# A nanobody against a Verrucomicrobiota exonuclease domain-containing protein

The surface we are covering has a strand, a neighboring loop and helical segments, with aromatic and aliphatic side chains set among polar ones. It belongs to an exonuclease domain-containing protein from Verrucomicrobiota. Every structure and outcome here is computed, and nothing has been measured.

Our target: MRWRVPSAFMNLIIFDLETTGLLPSQHEIIQIAAMKVKNGKWDEGEYFDSYVRPENKIPSFITKLTGITQAQVANAPLPADVLMEFSRFVGQNATLIAHNGIRFDMRFIAEHCKRHGIPVRETSALDSRDFSRKIWGGKGGHGLDAVLGRVGVSSKGVKRHDARVDVQLLAQAVQYMWERLTPSVTNCPVDLSVGVIPALV

Our starting nanobody: QVQLVESGGGLVQAGGSLRLSCAASRSLSGFAKMGWYRQAPGKQRELVADISLVGSTNYADSVKGRFTIARDNAKNTAYLQMNSLKPEDTAVYYCNAKPFSFYSPDLWGQGTQVTVSS

Computed backbone of the complex, before any changes:
């Protein structure tokens, strides 16, 4: 296929956090998982996963929701170490994607960098909720479960609210929505936002 | 140390079937993907099939419709059902596991020979 010459591919990092609550300024990250899309190939990814040690005990309803226990995070790496490793995984010239991620996931990262004195750098970010709004508009909510239903991605037999599972489900949904809006990973289908992650060094 | 042990290879006539198994010494839930690669003499190792933690599958074009990959997390085992085998499927088949850890290398089995006679 001599006629198909892809332009420069975006480096995409699809990620998800599990947290001790909904408020970035008060609550803590307890798990980060991510998938890197390489060379525009959605089925060839590198993966990241780490638990994160919280300062405060995990509320029982969070354990029920996520399956993450105090025992699992008690010996997990500290937030600064995990966030630095995540930033190394993200690398240079990458675009982060999370569902509701501009208001939630990126805010948690920014607050944790501030809280732990971690120098930051800017990165491009997208919210996969915006993809859904562009495709379906006012056809109801745009939460992850609703989007998974619309794109036909089954969560049967897997544990929702495990970041490892959720990032892989989200990647399938993002692929569907991206390809529906544009045929190429080289063309971003929505406007880029700016977020922060730890500086490399 | 995690080990992958393949079984189920052997000699089979064209049109026959084999089922490969890959048993892991630790839980499969720690692996983002499990897969099978093959290498025929004088050729590069090629992907045959893989399956993600959430059950999403990918197949080489040459095996689509004939091979089926599955993973059983409760038994720590991945399976490759190979039907309608052809002499061209003759190769050493390697199990592969891709961990969620960025810094951990992929795990590979030692390989199992599949020979399809005409």
């Amino acid at each position: 296929m001599r006629w198909r010459v892809p332009s420069a591919f975006m480096n995409l990092i699809i990620f998800d956090l599990e947290t001790t609550g909904l408020l970035p300024s008060q609550h803590e990250i307890i798990q980060i998982a991510a998938m890197k899309v390489k060379n525009g190939k959605w089925d060839e990814g590198e993966y990241f996963d780490s638990y994160v040690r919280p300062e405060n005990k995990i509320p029982s309803f969070i354990t029920k929701l996520t399956g993450i226990t105090q025992a699992q995070v008690a010996n997990a790496p500290l937030p600064a170490d995990v966030l630095m490793e995540f930033s190394r995984f993200v690398g240079q010239n990458a675009t982060l994607i999370a569902h509701n991620g501009i208001r939630f996931d990126m805010r948690f990262i920014a607050e944790h960098c501030k809280r732990h004195g971690i120098p930051v750098r800017e990165t491009s970010a997208l919210d996969s909720r915006d993809f859904s709004r562009k495709i379906w508009g006012g056809k109801g909510g745009h939460g992850l479960d609703a989007v998974l239903g619309r794109v036909g991605v089954s969560s049967k037999g897997v544990k929702r609210h495990d970041a490892r599972v959720d990032v892989q489900l989200l990647a399938q949904a993002v692929q569907y929505m991206w390809e529906r809006l544009t045929p190429s990973v080289t063309n971003c289908p929505v406007d880029l936002s700016v977020g922060v992650i730890p500086a490399l060094v | 140390q995690v080990q992958l042990v393949e079984s189920g290879g052997g000699l089979v006539q064209a049109g026959g079937s084999l089922r490969l198994s890959c048993a892991a010494s630790r839980s499969l839930s720690g692996f983002a993907k499990m897969g099978w690669y093959r290498q025929a003499p004088g050729k590069q190792r090629e992907l045959v099939a893989d399956i993600s933690l959430v059950g999403s599958t990918n197949y080489a074009d040459s095996v689509k419709g004939r091979f089926t990959i599955a993973r059983d997390n409760a038994k720590n085992t991945a399976y490759l059902q190979m039907n309608s085998l052809k002499p061209e499927d003759t190769a050493v088949y390697y199990c592969n596991a891709k961990p969620f850890s960025f810094y951990s290398p992929d795990l590979w089995g030692q390989g199992t020979q599949v020979t399809v006679s005409s």

Numbering runs sequentially along each chain, without an antibody numbering scheme. The binder's CDR3 lies along the target's strand at Tyr47 to Asp49, CDR2 meets the helix carrying Gln168, and CDR1 touches both. Each design modifies the baseline, meaning the best design so far.

## The strand and the Gln168 helix

The Phe102Ile form of the binder is predicted to grip the target less tightly. In CDR3, Phe102 makes a backbone hydrogen bond with the target's Tyr47 and rests against its Phe89. Isoleucine gives no reliable pose, perhaps because a shorter, branched side chain cannot replace the ring. We keep the baseline.

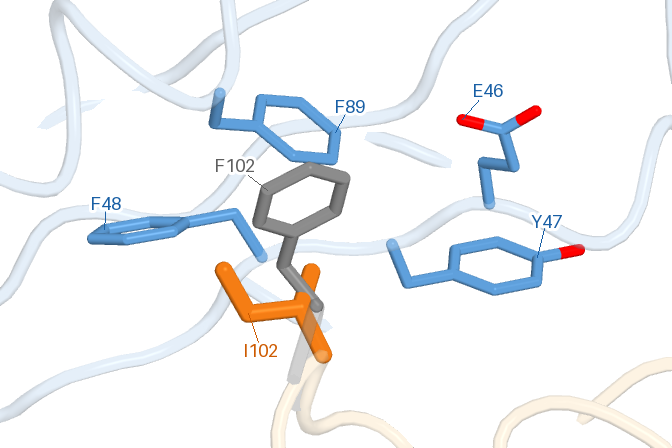
Phe102Ile near the target's Tyr47, Phe48 and Phe89, with the old side chain gray, the new one orange and target residues blue. These views use one predicted model apiece and draw its polar contacts as dashes; the discussion ignores those that don't recur across predictions.

Predicted binding by the Val54Glu variant trails the baseline. Val54, in CDR2, sits against the target's Val165, Gln168 and Leu169. Glutamate's placement is uncertain, but a charge would plausibly be costly on this largely nonpolar patch.

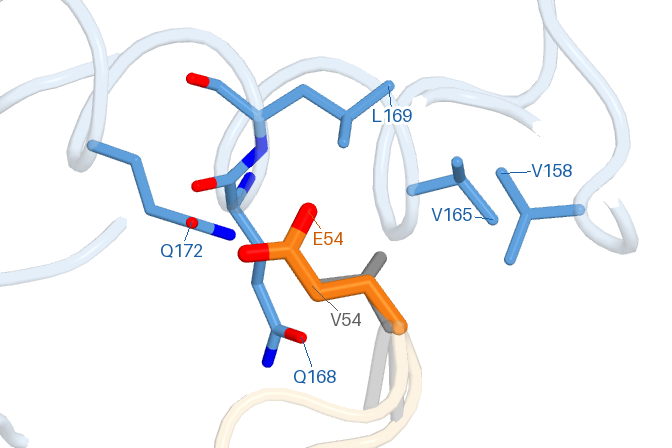
Val54Glu, overlaid on the baseline pose, near the target's Val165, Gln168 and Leu169.

Should we make Val54Tyr + Phe100Trp, recognition of the target is expected to deteriorate. The binder's Phe100 bridges strand and helix, touching Tyr47, Phe48, Asp49, Arg164 and Gln168. Both substitutions add bulk, but no dependable pose emerges, and we cannot blame either alone.

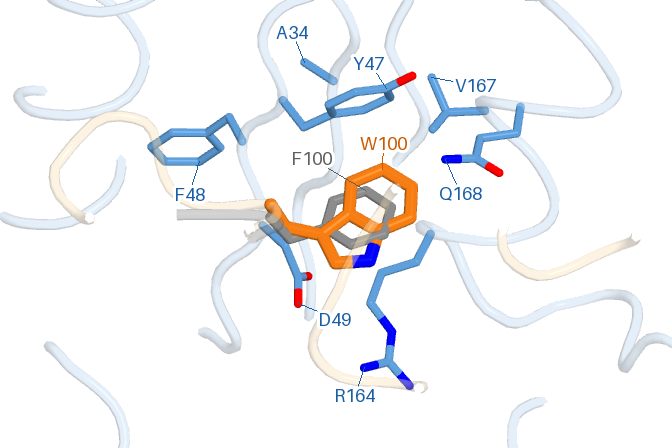
Phe100Trp, overlaid on the baseline pose, near the target's Tyr47, Arg164 and Gln168.

With Phe102Leu, the modelled interface is likely worse than the baseline's. Leucine, like isoleucine, leaves the pose unresolved. Hydrophobicity alone seems insufficient beside the target's Phe89, which suggests that the ring matters.

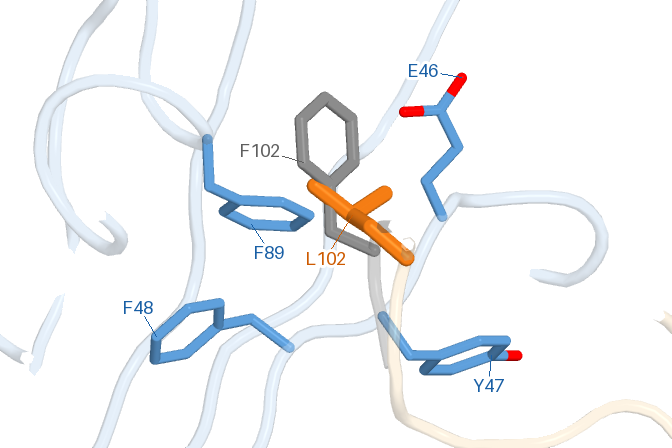
Phe102Leu near the target's Tyr47, Phe48 and Phe89.

## The Glu85 edge and the central contacts

Were the binder to take on Ser52Pro + Tyr103Leu, the predicted result would be a loss of binding. Ser52 in CDR2 only grazes the target's Gln168, while Tyr103 in CDR3 leans on and hydrogen-bonds to its Glu85. Proline constrains the backbone, and leucine cannot make that bond. With no trustworthy pose, either could be responsible.

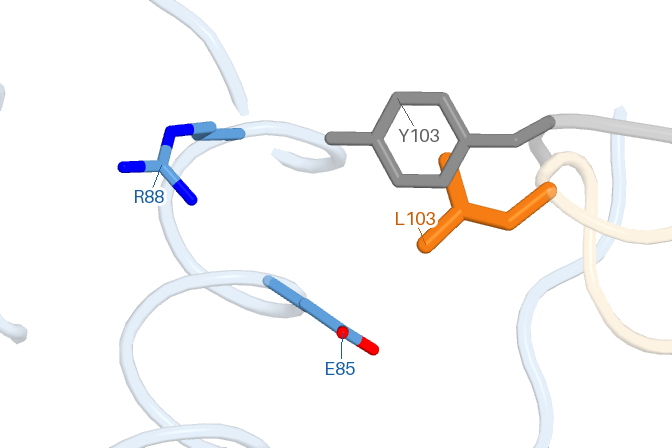
Tyr103Leu near the target's Glu85 and Arg88.

For Ala32Asp + Ser101Ala + Tyr103His, the computed consequence for complex formation is a loss. Ala32 in CDR1 nestles against the target's Tyr47 and bonds through its backbone to Gln168, while the binder's Ser101 only brushes Tyr47. Aspartate may suit that close spot poorly, but the pose is uncertain and the effects are inseparable. Our baseline remains the starting nanobody.

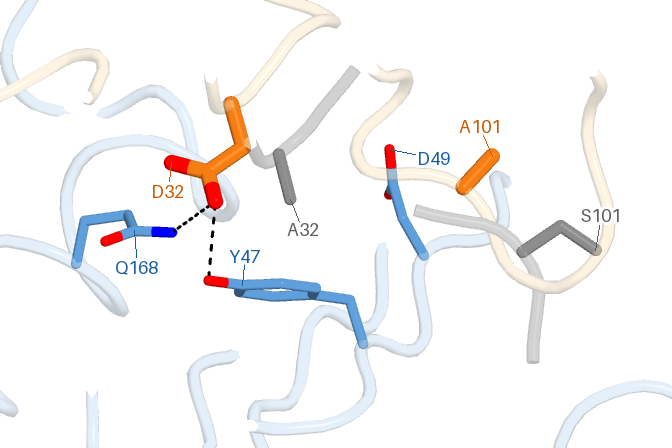
Ala32Asp and Ser101Ala near the target's Tyr47, Asp49 and Gln168.

The Phe100Trp + Phe102Tyr form is predicted to grip the target more tightly. Trp100 still spans strand and helix, and now forms a backbone hydrogen bond with the target's Phe48. Tyr102 keeps the Tyr47 bond and Phe89 contact, packs against Phe48, and hydrogen-bonds to both the backbone and side chain of Glu85.

Tyrosine retains the ring and adds a hydroxyl, which plausibly helps, though we cannot divide the credit. Tryptophan can evidently be accommodated, so suspicion for the earlier setback shifts toward Val54Tyr. This pair becomes our baseline.

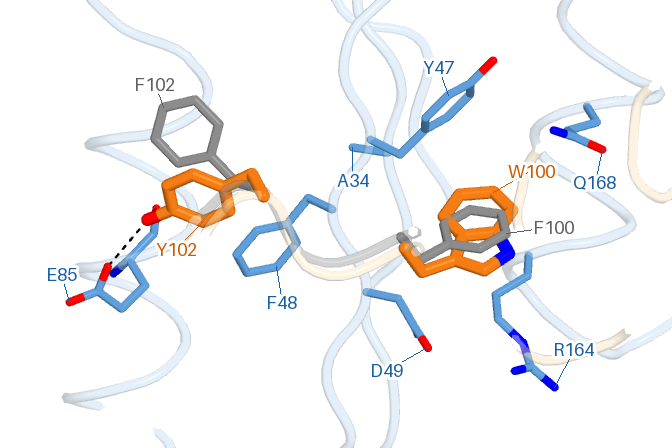
Phe100Trp and Phe102Tyr near the target's Tyr47, Phe48, Glu85 and Gln168.

Modelled binding by the Ser52Ile variant surpasses the baseline. Where serine hardly reaches the target's Gln168, isoleucine packs against it, and the binder's Ser56 gains a hydrogen bond to Gln172. Even a polar side chain like glutamine offers methylene groups to lean on, and isoleucine probably fills the space beside them. We carry it forward.

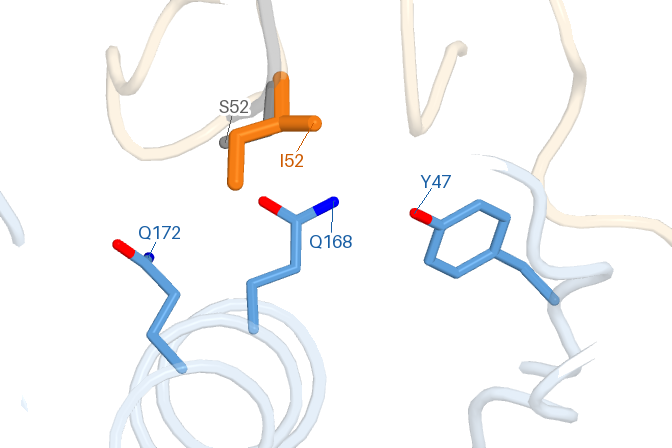
Ser52Ile near the target's Tyr47, Gln168 and Gln172.

## The Asp43 loop

Should we make Lys33His, predicted recognition deteriorates. Lys33 in CDR1 hydrogen-bonds to the backbone of the target's Asp43. Histidine gives that up to pack against and bond with Tyr47. New contacts need not repay a lost one, and lysine's reach and positive charge may better suit this acidic loop. Lysine stays.

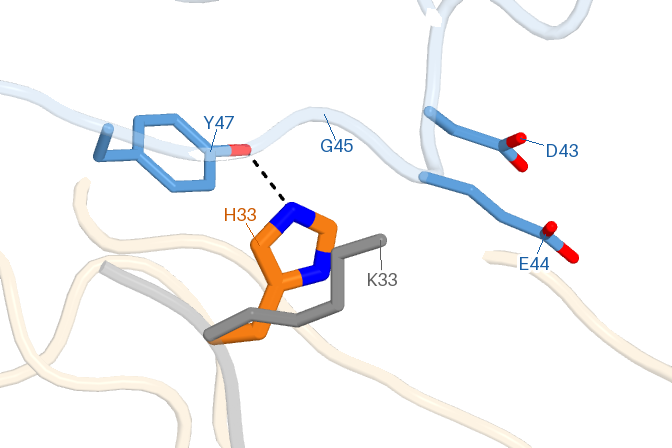
Lys33His near the target's Asp43, Glu44, Gly45 and Tyr47.

## CDR2 and its neighbors along the helix

With Val54Ala + Ser56Ala + Ser101Asn, the modelled interface is likely better than the baseline's. Ala54 gives up valine's contacts with the target's Val158 and Val165, but still touches Gln168 and Leu169 and keeps a backbone bond to Gln168. Ala56 loses the Gln172 bond, and Asn101, like serine, only skims Tyr47. Elsewhere in the binder, Leu53 picks up Val165 and Tyr103 stops packing on Glu85.

These contacts do not explain the gain, although smaller side chains might let CDR2 settle more comfortably. We adopt all three.

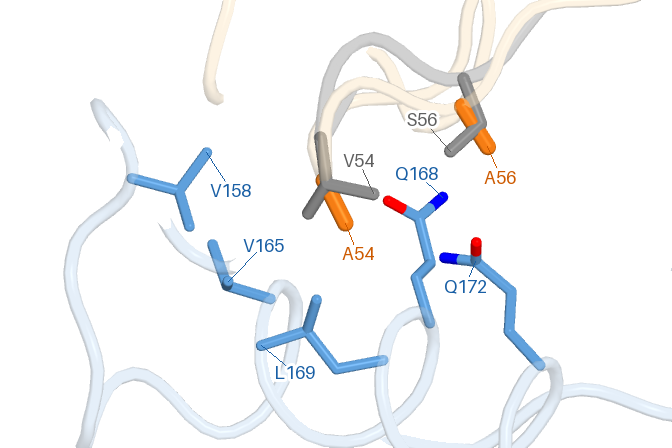
Val54Ala and Ser56Ala near the target's Val165, Gln168, Leu169 and Gln172.

Were the binder to take on Ser29Gly + Leu53Gly + Ala54Ser, the predicted result would be a large loss of binding. All three positions make backbone hydrogen bonds, Ser29 in CDR1 to the target's Arg164 and the other two to Gln168. The variant has no reliable pose. Glycines may loosen the loops, and serine brings polarity beside Leu169, but neither explanation is isolated.

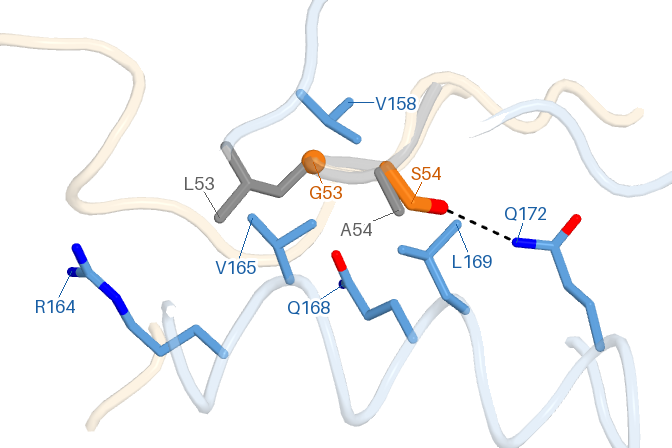
Ala54Ser and Leu53Gly near the target's Val165, Gln168 and Leu169.

For Leu53Ala, the computed consequence for complex formation is a gain. Alanine drops the contact with the target's Val165 and preserves the backbone bond to Gln168. In CDR3, Asn101 gains a hydrogen bond to the backbone of Asp49, while Trp100 loses touch with that residue.

Leucine's bulk appears dispensable. Trimming it may let the binder reseat while remaining less flexible than it would with glycine. This is our new baseline.

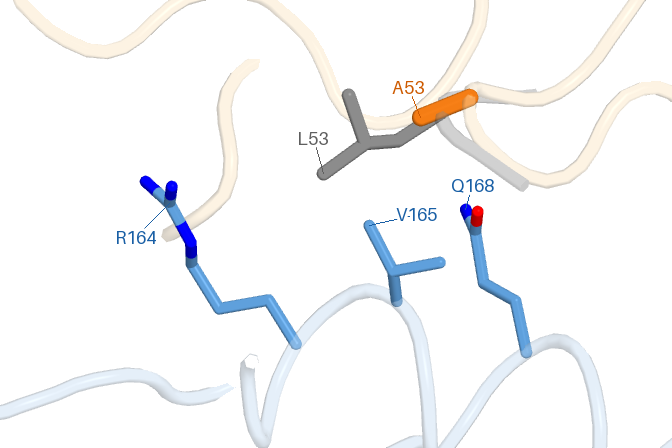
Leu53Ala near the target's Arg164, Val165 and Gln168.

The Ala54Lys + Trp100Thr form is predicted to grip the target far less tightly. Lysine puts a long, charged side chain where alanine meets the target's Leu169, and threonine removes the ring lying against Tyr47, Arg164 and Gln168. Either could be damaging, and no convincing pose is available to tell us more.

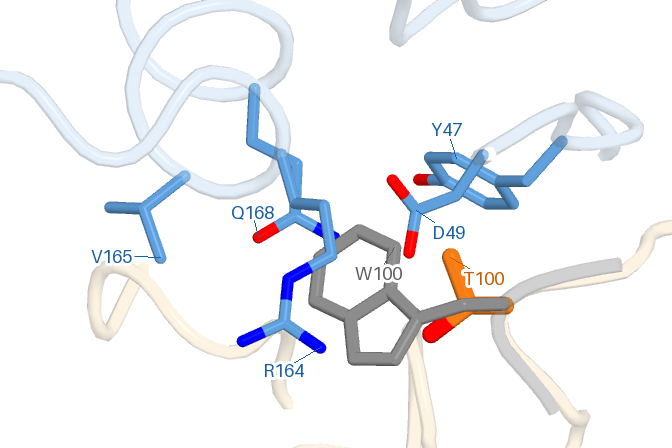
Trp100Thr, overlaid on the baseline pose, near the target's Tyr47, Arg164 and Gln168.

Predicted binding by the Lys33His + Ile52Gln + Ala54Met variant falls far behind the baseline. Histidine has already proved unfavorable alone. Glutamine replaces a nonpolar partner for the target's Gln168, and methionine may crowd the helix near Leu169. The pose is unresolved, so these remain inferences, and we keep the baseline.

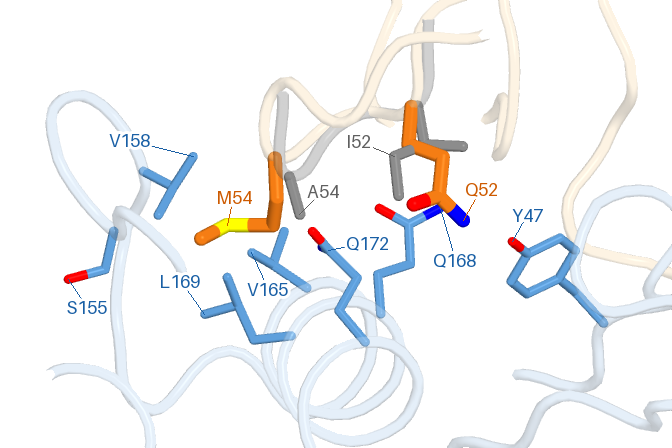
Ala54Met and Ile52Gln, overlaid on the baseline pose, near the target's Gln168, Leu169 and Gln172.

## Back at the Glu85 edge

Should we make Tyr103Arg, recognition is expected to continue essentially unaltered. By now the binder's Tyr103 has no consistent contact with the target. Arginine forms a salt bridge with Glu85 but also approaches the target's positively charged Arg88, so attraction and repulsion may cancel. We retain tyrosine.

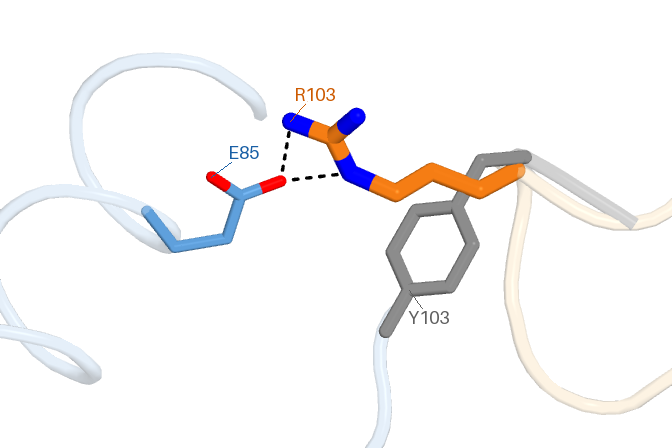
Tyr103Arg near the target's Glu85.

## What this surface wants

The best design carries Ser52Ile + Leu53Ala + Val54Ala + Ser56Ala + Phe100Trp + Ser101Asn + Phe102Tyr. Its predicted binding is far better than that of the starting nanobody, with moderate confidence in the modelled interface.

Its sequence: QVQLVESGGGLVQAGGSLRLSCAASRSLSGFAKMGWYRQAPGKQRELVADIIAAGATNYADSVKGRFTIARDNAKNTAYLQMNSLKPEDTAVYYCNAKPWNYYSPDLWGQGTQVTVSS

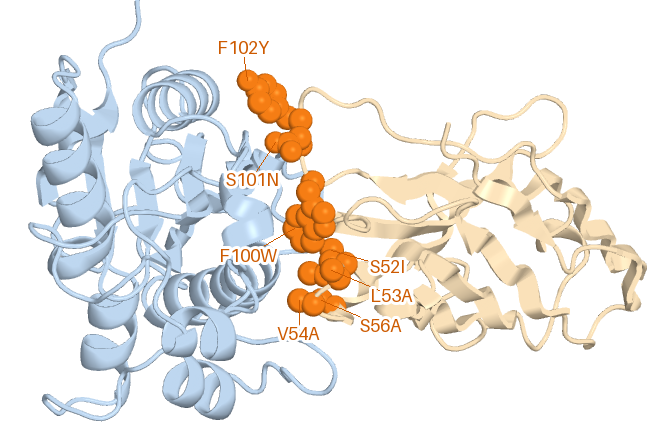
The final complex, with the target pale blue, the binder pale orange and the side chains that differ from the start as orange spheres.

Along the strand, the predictions favor aromatic side chains in CDR3: Trp100 bridging the target's Tyr47 and helix, and Tyr102 bonding to the Tyr47 backbone while resting on Phe89. Between them, the binder's Asn101 reaches Asp49.

At the helix, they favor nonpolar packing by Ile52 and small side chains at binder positions 53 and 54, whose backbones bond to the target's Gln168. Around this core, the binder retains Ser29 at Arg164, Ala32 and Lys98 at Tyr47, and Lys33 at Asp43, where Asn58 also forms a hydrogen bond.

The predictions argue against aliphatic replacements at binder position 102, histidine at 33 and glutamate at 54. Less certainly, because these came only in combinations, they discourage other bulky or polar residues at 54, glycines at 29 and 53, and losing the ring at 100. A salt bridge from position 103 brings no predicted gain, so the favored design rests on close packing and backbone hydrogen bonds around the target's Tyr47 and Gln168.